The target is an MmcQ/YjbR family DNA-binding protein from Brevundimonas. Its site comprises several strands, adjoining loops and part of a helix near the N terminus.

Target sequence: MTKDEVDALIMALPGAEHSTAYGQPCWRIAGKFLTRLRAEDDSLALDVGSIERRDMLVEVDPEVFHITDHYRPYAYALIRIERVDPDWLKAELASRWRKVALAKLRKAHPEMAEAG

Starting binder, an antibody Fv: VH: DVQLQESGPSLVKPSQTLSLTCSVTGDTSKIKLLSWIRKFPGNRLEYMGYVVDNGNTFYNPSLKSRISITRDTSKNQYYLDLNSVTTEDTATYYCANEDGNYWGQGTLVTVSA VL: DIVLTQSPATLSVTPGNSVSLSCRASQSVLKFLHWYQQKSHESPRLLIKFANRLESGIPSRFSGSGSGTDFTLSINSVETEDFGMYFCQQLLYQPYTFGGGTKLEIK

Modelled complex:
């Protein structure tokens, strides 16, 4: 995917906004951190739910998923946007949205909250 | 509210170190990242770098090892050091917050023999 | 470094008329672009964040549009207080470069 395609996927989420965190560009959901694009390798840093799941993704598809030592203690996967399947990323972003969005926002968008 | 103010010498000799201070007053908790920006004669702005409240820094590669940005949390002050200056470093120097909505008033520094 | 090219370099306008200022990036910066105004002997003033978000306290006659490489700052019904320099800044790739500026002056 291109950077513009990734931005479009993220910005389709309710409450999505462009922002910064620690001097780096990022996306937030109504003020809550969602993900950022790493300038070093054009990878999204995204919480994928658990360290076990992160390790499985990296093992199964290292062309798409990787980590650095900094991320080892966290459930973050680094996702190479040029290699990732758009449908997979859309679903993963929606899943992360359901965990990040506050109750008021989830109640305003039941179609997103109930997609599981 | 928060207020930013630059201070330091207005004249520096070539080959010396330019040292400036950004003092933060008011609600200092609003400053999570402090940037230095300079404006050259002719209205060209250059982003110099930043320091984050967690200690992380970024320096513009055009300034290489000449630049250092530091902070003193006990004094709510941020510092810019620019080594080995030349007349090309003559500019108005600003400090600003991450969002760009708070800027100091700027201080003109002239580098001249 | 991302080069931001602002055009025109100078724009002369009669108060009450509307204007548009252009900023073009050498590669896509998505919506990570800010607009500033700087009057003589003043520090820069943030007008627009992230291409199209009006900063609190800025008059609604200012608006921003665009994404990717092409961005526009629009001023509806220019007032005498609006004359000065306008700069864009990108915030996607470090260093967070500025454009060369557009001078808005009275016709």
């Amino acid at each position: 995917m291109t950077k513009d395609e990734v931005d479009a996927l993220i910005m389709a989420l309710p409450g999505a906004e462009h922002s910064t965190a620690y001097g780096q560009p990022c996306w937030r959901i109504a003020g809550k951190f969602l993900t950022r694009l790493r300038a070093e390798d054009d990878s999204l840093a995204l919480d994928v739910g658990s360290i076990e799941r992160r390790d499985m993704l990296v093992e199964v598809d290292p062309e798409v998923f990787h980590i650095t030592d900094h991320y080892r203690p966290y459930a973050y996967a680094l996702i190479r946007i040029e290699r990732v399947d758009p449908d997979w990323l859309k679903a993963e972003l929606a899943s992360r949205w359901r965990k990040v969005a506050l109750a008021k926002l989830r109640k305003a968008h039941p179609e997103m909250a109930e997609a599981g | 509210d928060v207020q930013l103010q630059e201070s330091g010498p207005s004249l520096v000799k070539p080959s010396q170190t330019l040292s400036l201070t950004c003092s933060v007053t008011g609600d200092t908790s609003k400053i999570k990242l402090l940037s230095w920006i300079r404006k050259f004669p002719g209205n060209r702005l250059e982003y110099m770098g930043y320091v984050v409240d967690n200690g992380n820094t970024f320096y513009n590669p055009s300034l290489k090892s000449r630049i250092s940005i530091t902070r003193d949390t006990s004094k709510n002050q941020y510092y810019l050091d620019l080594n080995s200056v030349t007349t090309e470093d003559t500019a108005t120097y600003y400090c600003a917050n991450e969002d760009g909505n708070y800027w100091g008033q700027g201080t003109l520094v002239t580098v001249s023999a | 470094d991302i080069v931001l090219t602002q055009s025109p370099a100078t724009l002369s306008v009669t108060p009450g008329n509307s204007v548009s200022l252009s900023c073009r990036a050498s590669q896509s910066v998505l919506k990570f672009l800010h607009w500033y105004q700087q009057k003589s002997h003043e520090s820069p003033r943030l007008l627009i964040k992230f291409a199209n978000r009006l900063e609190s306290g800025i008059p609604s006659r200012f608006s921003g549009s665009g994404s990717g490489t092409d961005f526009t700052l629009s001023i509806n019904s220019v007032e005498t207080e609006d004359f000065g320099m306008y700069f864009c800044q990108q915030l996607l790739y470090q260093p967070y470069t500025f454009g060369g500026g557009t001078k808005l002056e009275i016709k």

Binder residues are marked heavy or light, and all others belong to the target. Numbering is sequential along each chain rather than following an antibody scheme. All structures are computed, and every binding outcome is a prediction drawn from the modeled interface, not a measurement.

## Mutant 1

Combining heavy L33E with light L30F is predicted to strongly disfavor binding. In the starting baseline, heavy Leu33 only grazes target Tyr22 and Gly23, while light Leu30 rests against Lys3, Asp4, Asp7 and Trp27. The mutant cannot be placed reliably, so its contacts are unknown.

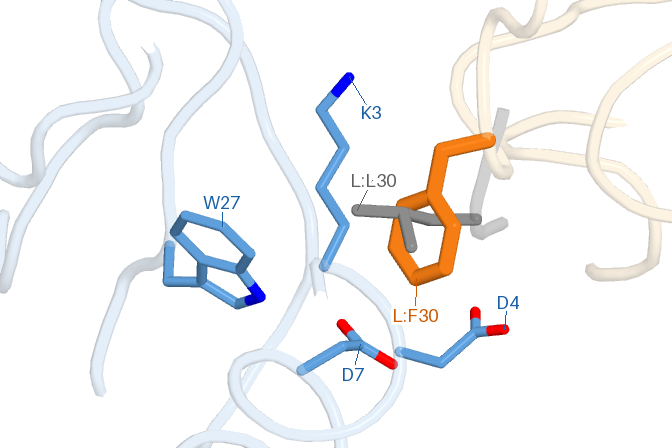
Light L30F beside target Lys3, Asp4, Asp7 and Trp27, with the old side chain gray, the new one orange and target residues blue. Only one of the repeated predictions is pictured each time, with dashes for its possible hydrogen bonds; some don't hold up in repeat predictions, and the text doesn't count them.

## Mutant 2

With light S28D and F32I, predicted affinity worsens sharply, and no dependable pose emerges. In the baseline CDR-L1, light Ser28 hydrogen-bonds to target Asp4 and light Phe32 lies against His18 and Pro25. Repulsion between aspartates and loss of the ring could both contribute.

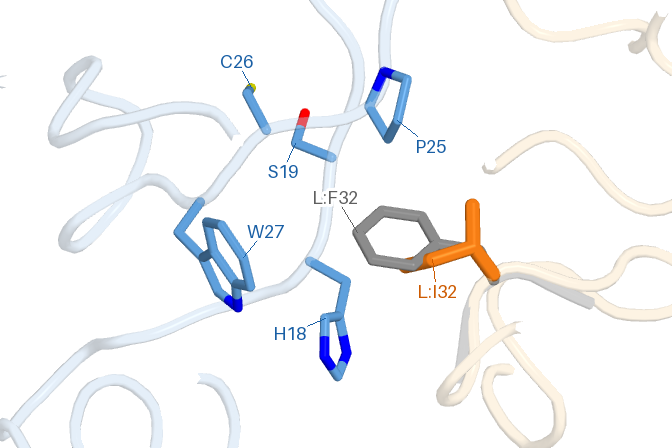
Light F32I with target His18, Pro25 and Trp27.

## Mutant 3

The variant carrying light F32H and Y93W is predicted to bind far worse. It puts a smaller, polar ring at light 32 and removes the light Tyr93 hydroxyl, where the baseline hydrogen-bonds to target Lys3. The modeled complex is too uncertain to show new contacts.

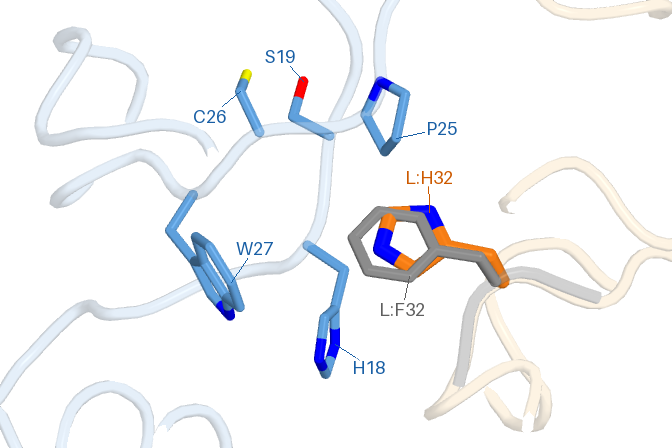
Light F32H near target His18, Pro25 and Trp27.

## Mutant 4

In predicted binding, light L30F alone is a large step backward from the baseline. No reliable pose is found, but phenylalanine may be too bulky for leucine's place against the target helix and Trp27. This substitution could by itself account for the first mutant's result.

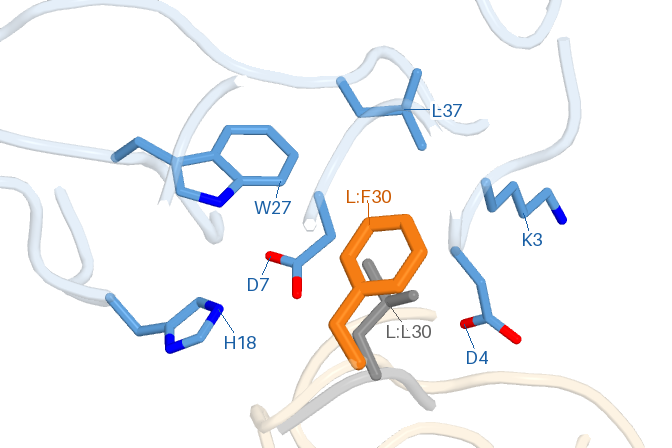
Light L30F among target Lys3, Asp4, Asp7, His18, Trp27 and Leu37.

## Mutant 5

Light L92F, in CDR-L3, is predicted to favor binding. Leucine contacts target Pro25, whereas phenylalanine also reaches Lys3 and Leu37, although light Tyr93 stops packing against Lys3. The ring probably covers more nonpolar surface, and the substitution joins the baseline.

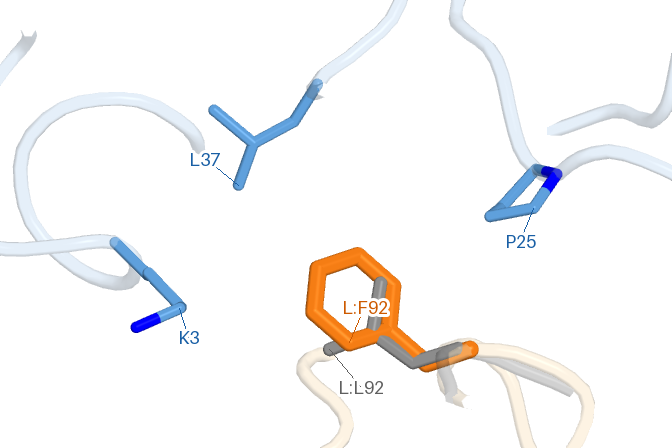
Light L92F with target Lys3, Pro25 and Leu37.

## Mutant 6

With light F32N and Y96F, predicted affinity falls steeply. Light Asn32 merely brushes target His18 and Pro25, against which the ring had packed. Light Phe96 still meets Gly23 but lacks the hydroxyl to bond with its backbone. Light Gln94 picks up such a bond, while heavy Tyr50 loses its bond to Gln24. Lost aromatic packing is a plausible cause, though it is not isolated.

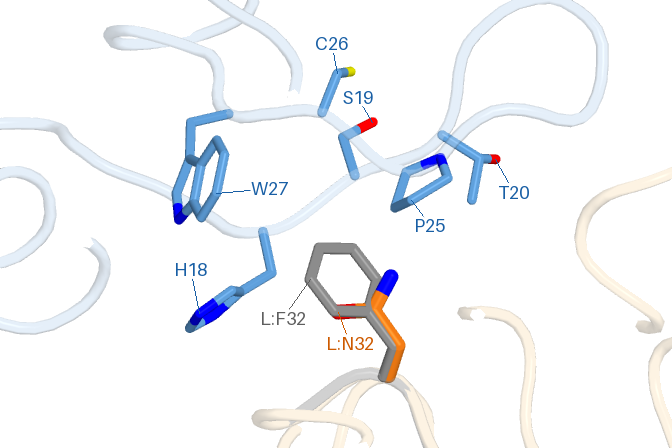
Light F32N beside target His18, Ser19, Thr20 and Pro25.

## Mutant 7

The light L30S and L91V variant is expected to bind much worse. Light Ser30 hydrogen-bonds to target Asp7 but gives up packing against Lys3, Asp4 and Trp27. New contacts, including light Val91 against Thr20, apparently fail to compensate.

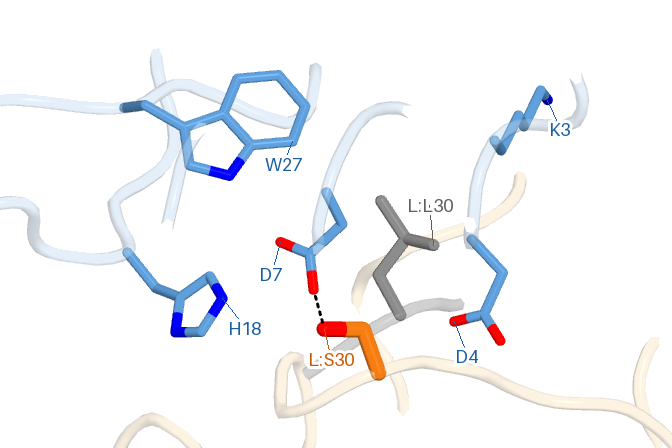
Light L30S with target Lys3, Asp4, Asp7 and Trp27.

## Mutant 8

In computed binding, light F32V with Q94L is a major step backward, leaving no trustworthy pose. Light Gln94 only skims target Gly23 and Gln24 in the baseline. Losing the light Phe32 ring from His18 and Pro25 therefore seems the likelier cause.

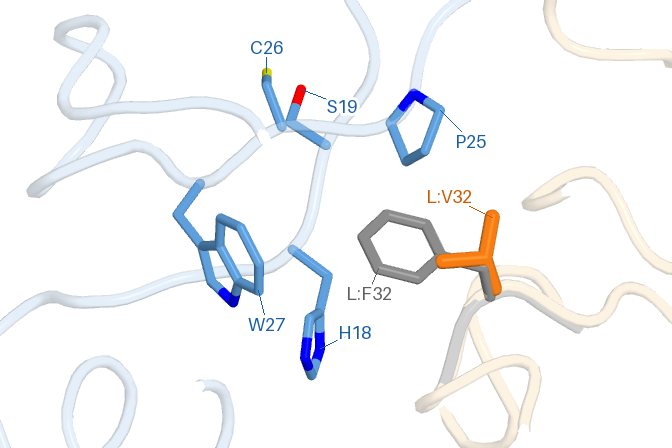
Light F32V near target His18, Pro25 and Trp27.

## Mutant 9

Heavy D99E with light Y96L has a roughly neutral predicted influence on binding and is not retained. Heavy Asp99, in CDR-H3, hardly reaches target Thr20, and neither replacement makes a lasting contact. The light Tyr96 hydrogen bond to the Gly23 backbone disappears, perhaps offset by a new one from light Gln94.

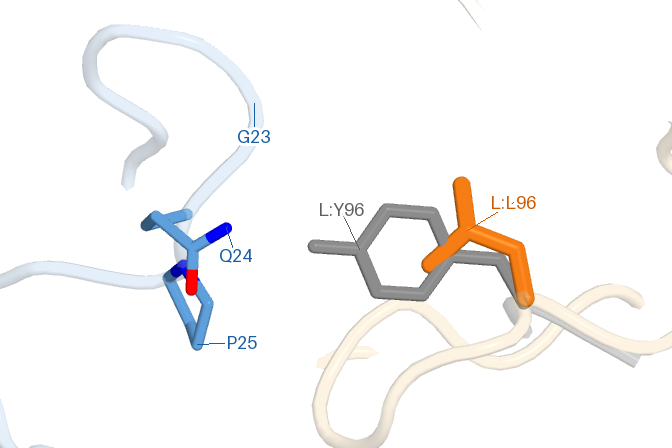
Light Y96L with target Gly23, Gln24 and Pro25.

## Mutant 10

With heavy L33F and Y50W, predicted affinity worsens. Both new rings, in CDR-H1 and CDR-H2, lie against target Tyr22 and Gly23. However, the hydrogen bonds from heavy Tyr50 to Gln24 and from light Ser28 to Asp4 are lost, suggesting that the added bulk shifts the binder.

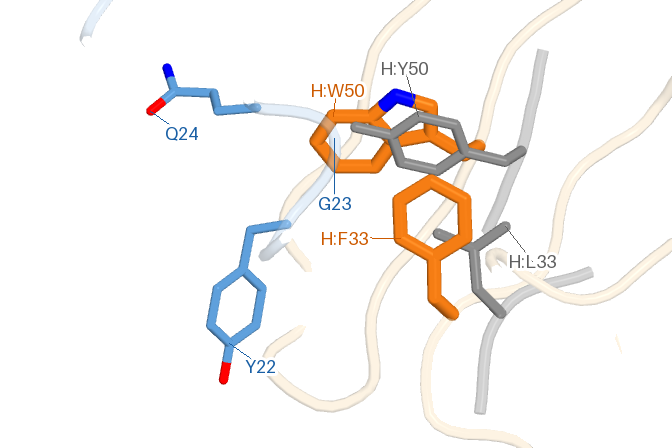
Heavy Y50W and L33F beside target Tyr22, Gly23 and Gln24.

## Mutant 11

The heavy L33D and Y50S variant is modeled to bind far worse. Heavy Asp33 gains a hydrogen bond to the target Gly23 backbone, but heavy Ser50 loses tyrosine's contacts with Gly23 and Gln24. Partly burying a carboxylate, or leaving a gap where the ring sat, may be costly.

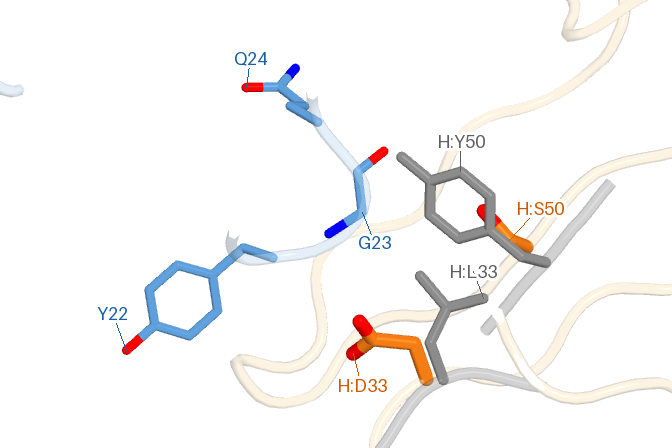
Heavy Y50S and L33D beside target Tyr22, Gly23 and Gln24.

## Mutant 12

In predicted binding, light L30V with Y93R is an improvement over the baseline, and both are carried forward. Light Val30 keeps contact with target Lys3 and Asp7 but releases Asp4 and Trp27. Light Arg93 trades tyrosine's hydrogen bond to Lys3 for packing against Ala39 and a salt bridge with Asp42. That bridge may outweigh the nearby positive charge of Lys3, although neither substitution is tested alone.

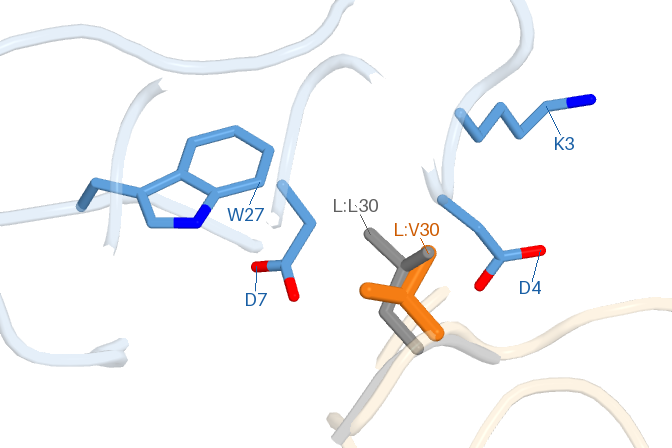
Light L30V with target Lys3, Asp4, Asp7 and Trp27.

## Mutant 13

Heavy Y50R has little predicted influence on binding, and the baseline stands. Tyrosine bonds to the target Tyr22 backbone and lies against Gly23, whereas arginine only grazes this loop. Those contacts appear dispensable, or are balanced by a restored bond from light Arg53 to the His18 backbone.

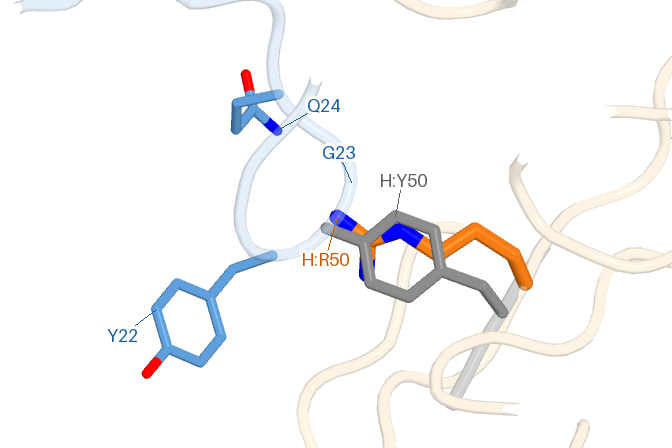
Heavy Y50R near target Tyr22, Gly23 and Gln24.

## Mutant 14

With light F32W and L91G, predicted affinity improves, and the pair enters the baseline. Light Trp32 keeps phenylalanine's contacts with target His18, Pro25 and Trp27, adds Cys26, and hydrogen-bonds to the Ser19 backbone. Light 91 has only marginal contact before and after. The indole offers a broader face and an NH donor, and glycine may make room for it, but their contributions cannot be separated.

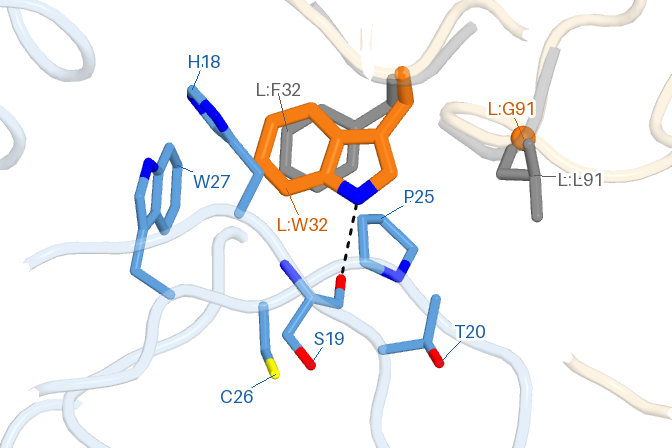
Light F32W and L91G with target His18, Ser19, Thr20, Pro25, Cys26 and Trp27.

## Mutant 15

The light F92I and Q94Y variant is predicted to bind about as well as the baseline and is not kept. Light Ile92 retains target Pro25 and exchanges Lys3 for Leu37. Replacing a loosely engaged glutamine, light Tyr94 packs against Gln24, Ala39 and Glu40, with a hydrogen bond to Gln24 and a backbone-to-backbone bond to Ala39. Heavy Glu98 loses its bond to Thr20, but the contacts do not clearly explain the lack of gain.

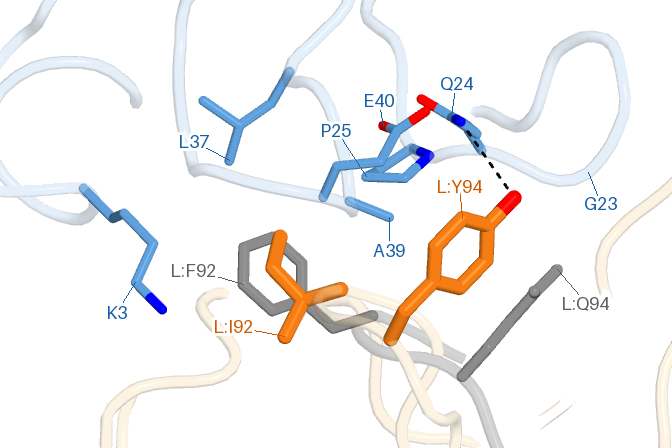
Light F92I and Q94Y among target Lys3, Gln24, Pro25, Leu37, Ala39 and Glu40.

## Mutant 16

In predicted binding, heavy L33G is neither a gain nor a loss, and leucine stays. That side chain scarcely meets target Tyr22 and Gly23, which may explain why its removal is tolerated even though heavy Glu98 loses its hydrogen bond to Thr20.

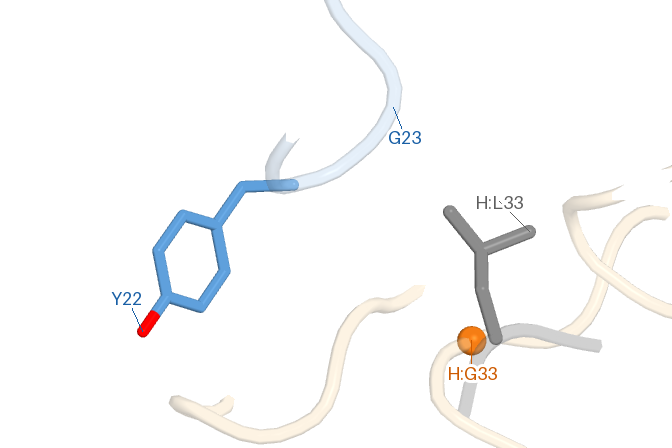
Heavy L33G beside target Tyr22 and Gly23.

## Mutant 17

Light V30A with Y96K is predicted to strongly disfavor binding. Light Ala30 loses valine's packing against target Asp7, and light Lys96 loses tyrosine's bond to the Gly23 backbone. Since the ninth mutant tolerates losing that bond, the shortened side chain at light 30 or an unpaired charge at light 96 is the likelier cause.

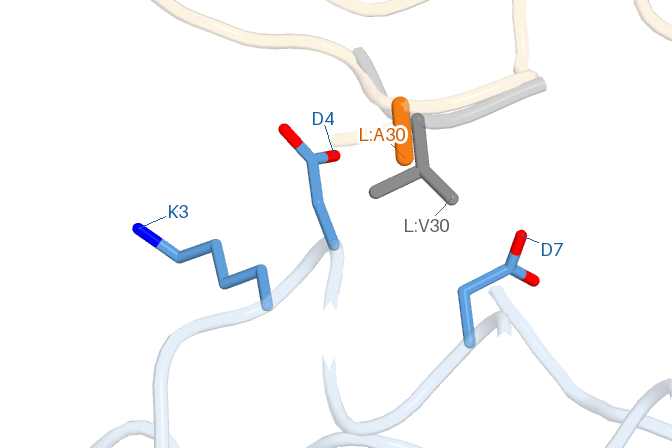
Light V30A with target Lys3, Asp4 and Asp7.

## Final design and target preferences

The best design is mutant 14, which carries light L30V, F32W, L91G, L92F and Y93R with an unchanged heavy chain. Its interface is modeled with confidence, and its predicted binding is far better than that of the starting design.

Final sequence: VH: DVQLQESGPSLVKPSQTLSLTCSVTGDTSKIKLLSWIRKFPGNRLEYMGYVVDNGNTFYNPSLKSRISITRDTSKNQYYLDLNSVTTEDTATYYCANEDGNYWGQGTLVTVSA VL: DIVLTQSPATLSVTPGNSVSLSCRASQSVVKWLHWYQQKSHESPRLLIKFANRLESGIPSRFSGSGSGTDFTLSINSVETEDFGMYFCQQGFRQPYTFGGGTKLEIK

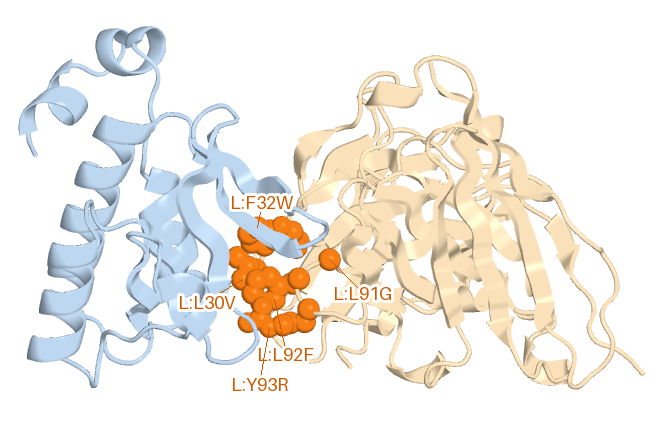
The final complex, with the target pale blue, the binder pale orange and side chains that differ from the start as orange spheres.

The predictions favor an interface built around CDR-L1 and CDR-L3. Light 32 appears to need a large aromatic against target His18, Pro25 and Trp27, with tryptophan alongside light Gly91 faring best. Light 30 suits a medium aliphatic residue, leucine or valine, against the helix at Asp7. At light 92, phenylalanine outperforms leucine near Pro25, though isoleucine paired with light Tyr94 does about as well. Arginine at light 93, introduced with light Val30, complements Asp42.

The heavy chain holds the target's Tyr22–Gly23 loop through heavy Val52, Asn54 and Glu98, none of which is varied. The predictions argue against phenylalanine at light 30. On the less direct evidence of paired substitutions, they also discourage very small residues there, smaller replacements for light Phe32, acidic residues at heavy 33, and enlarging heavy 33 and 50 together.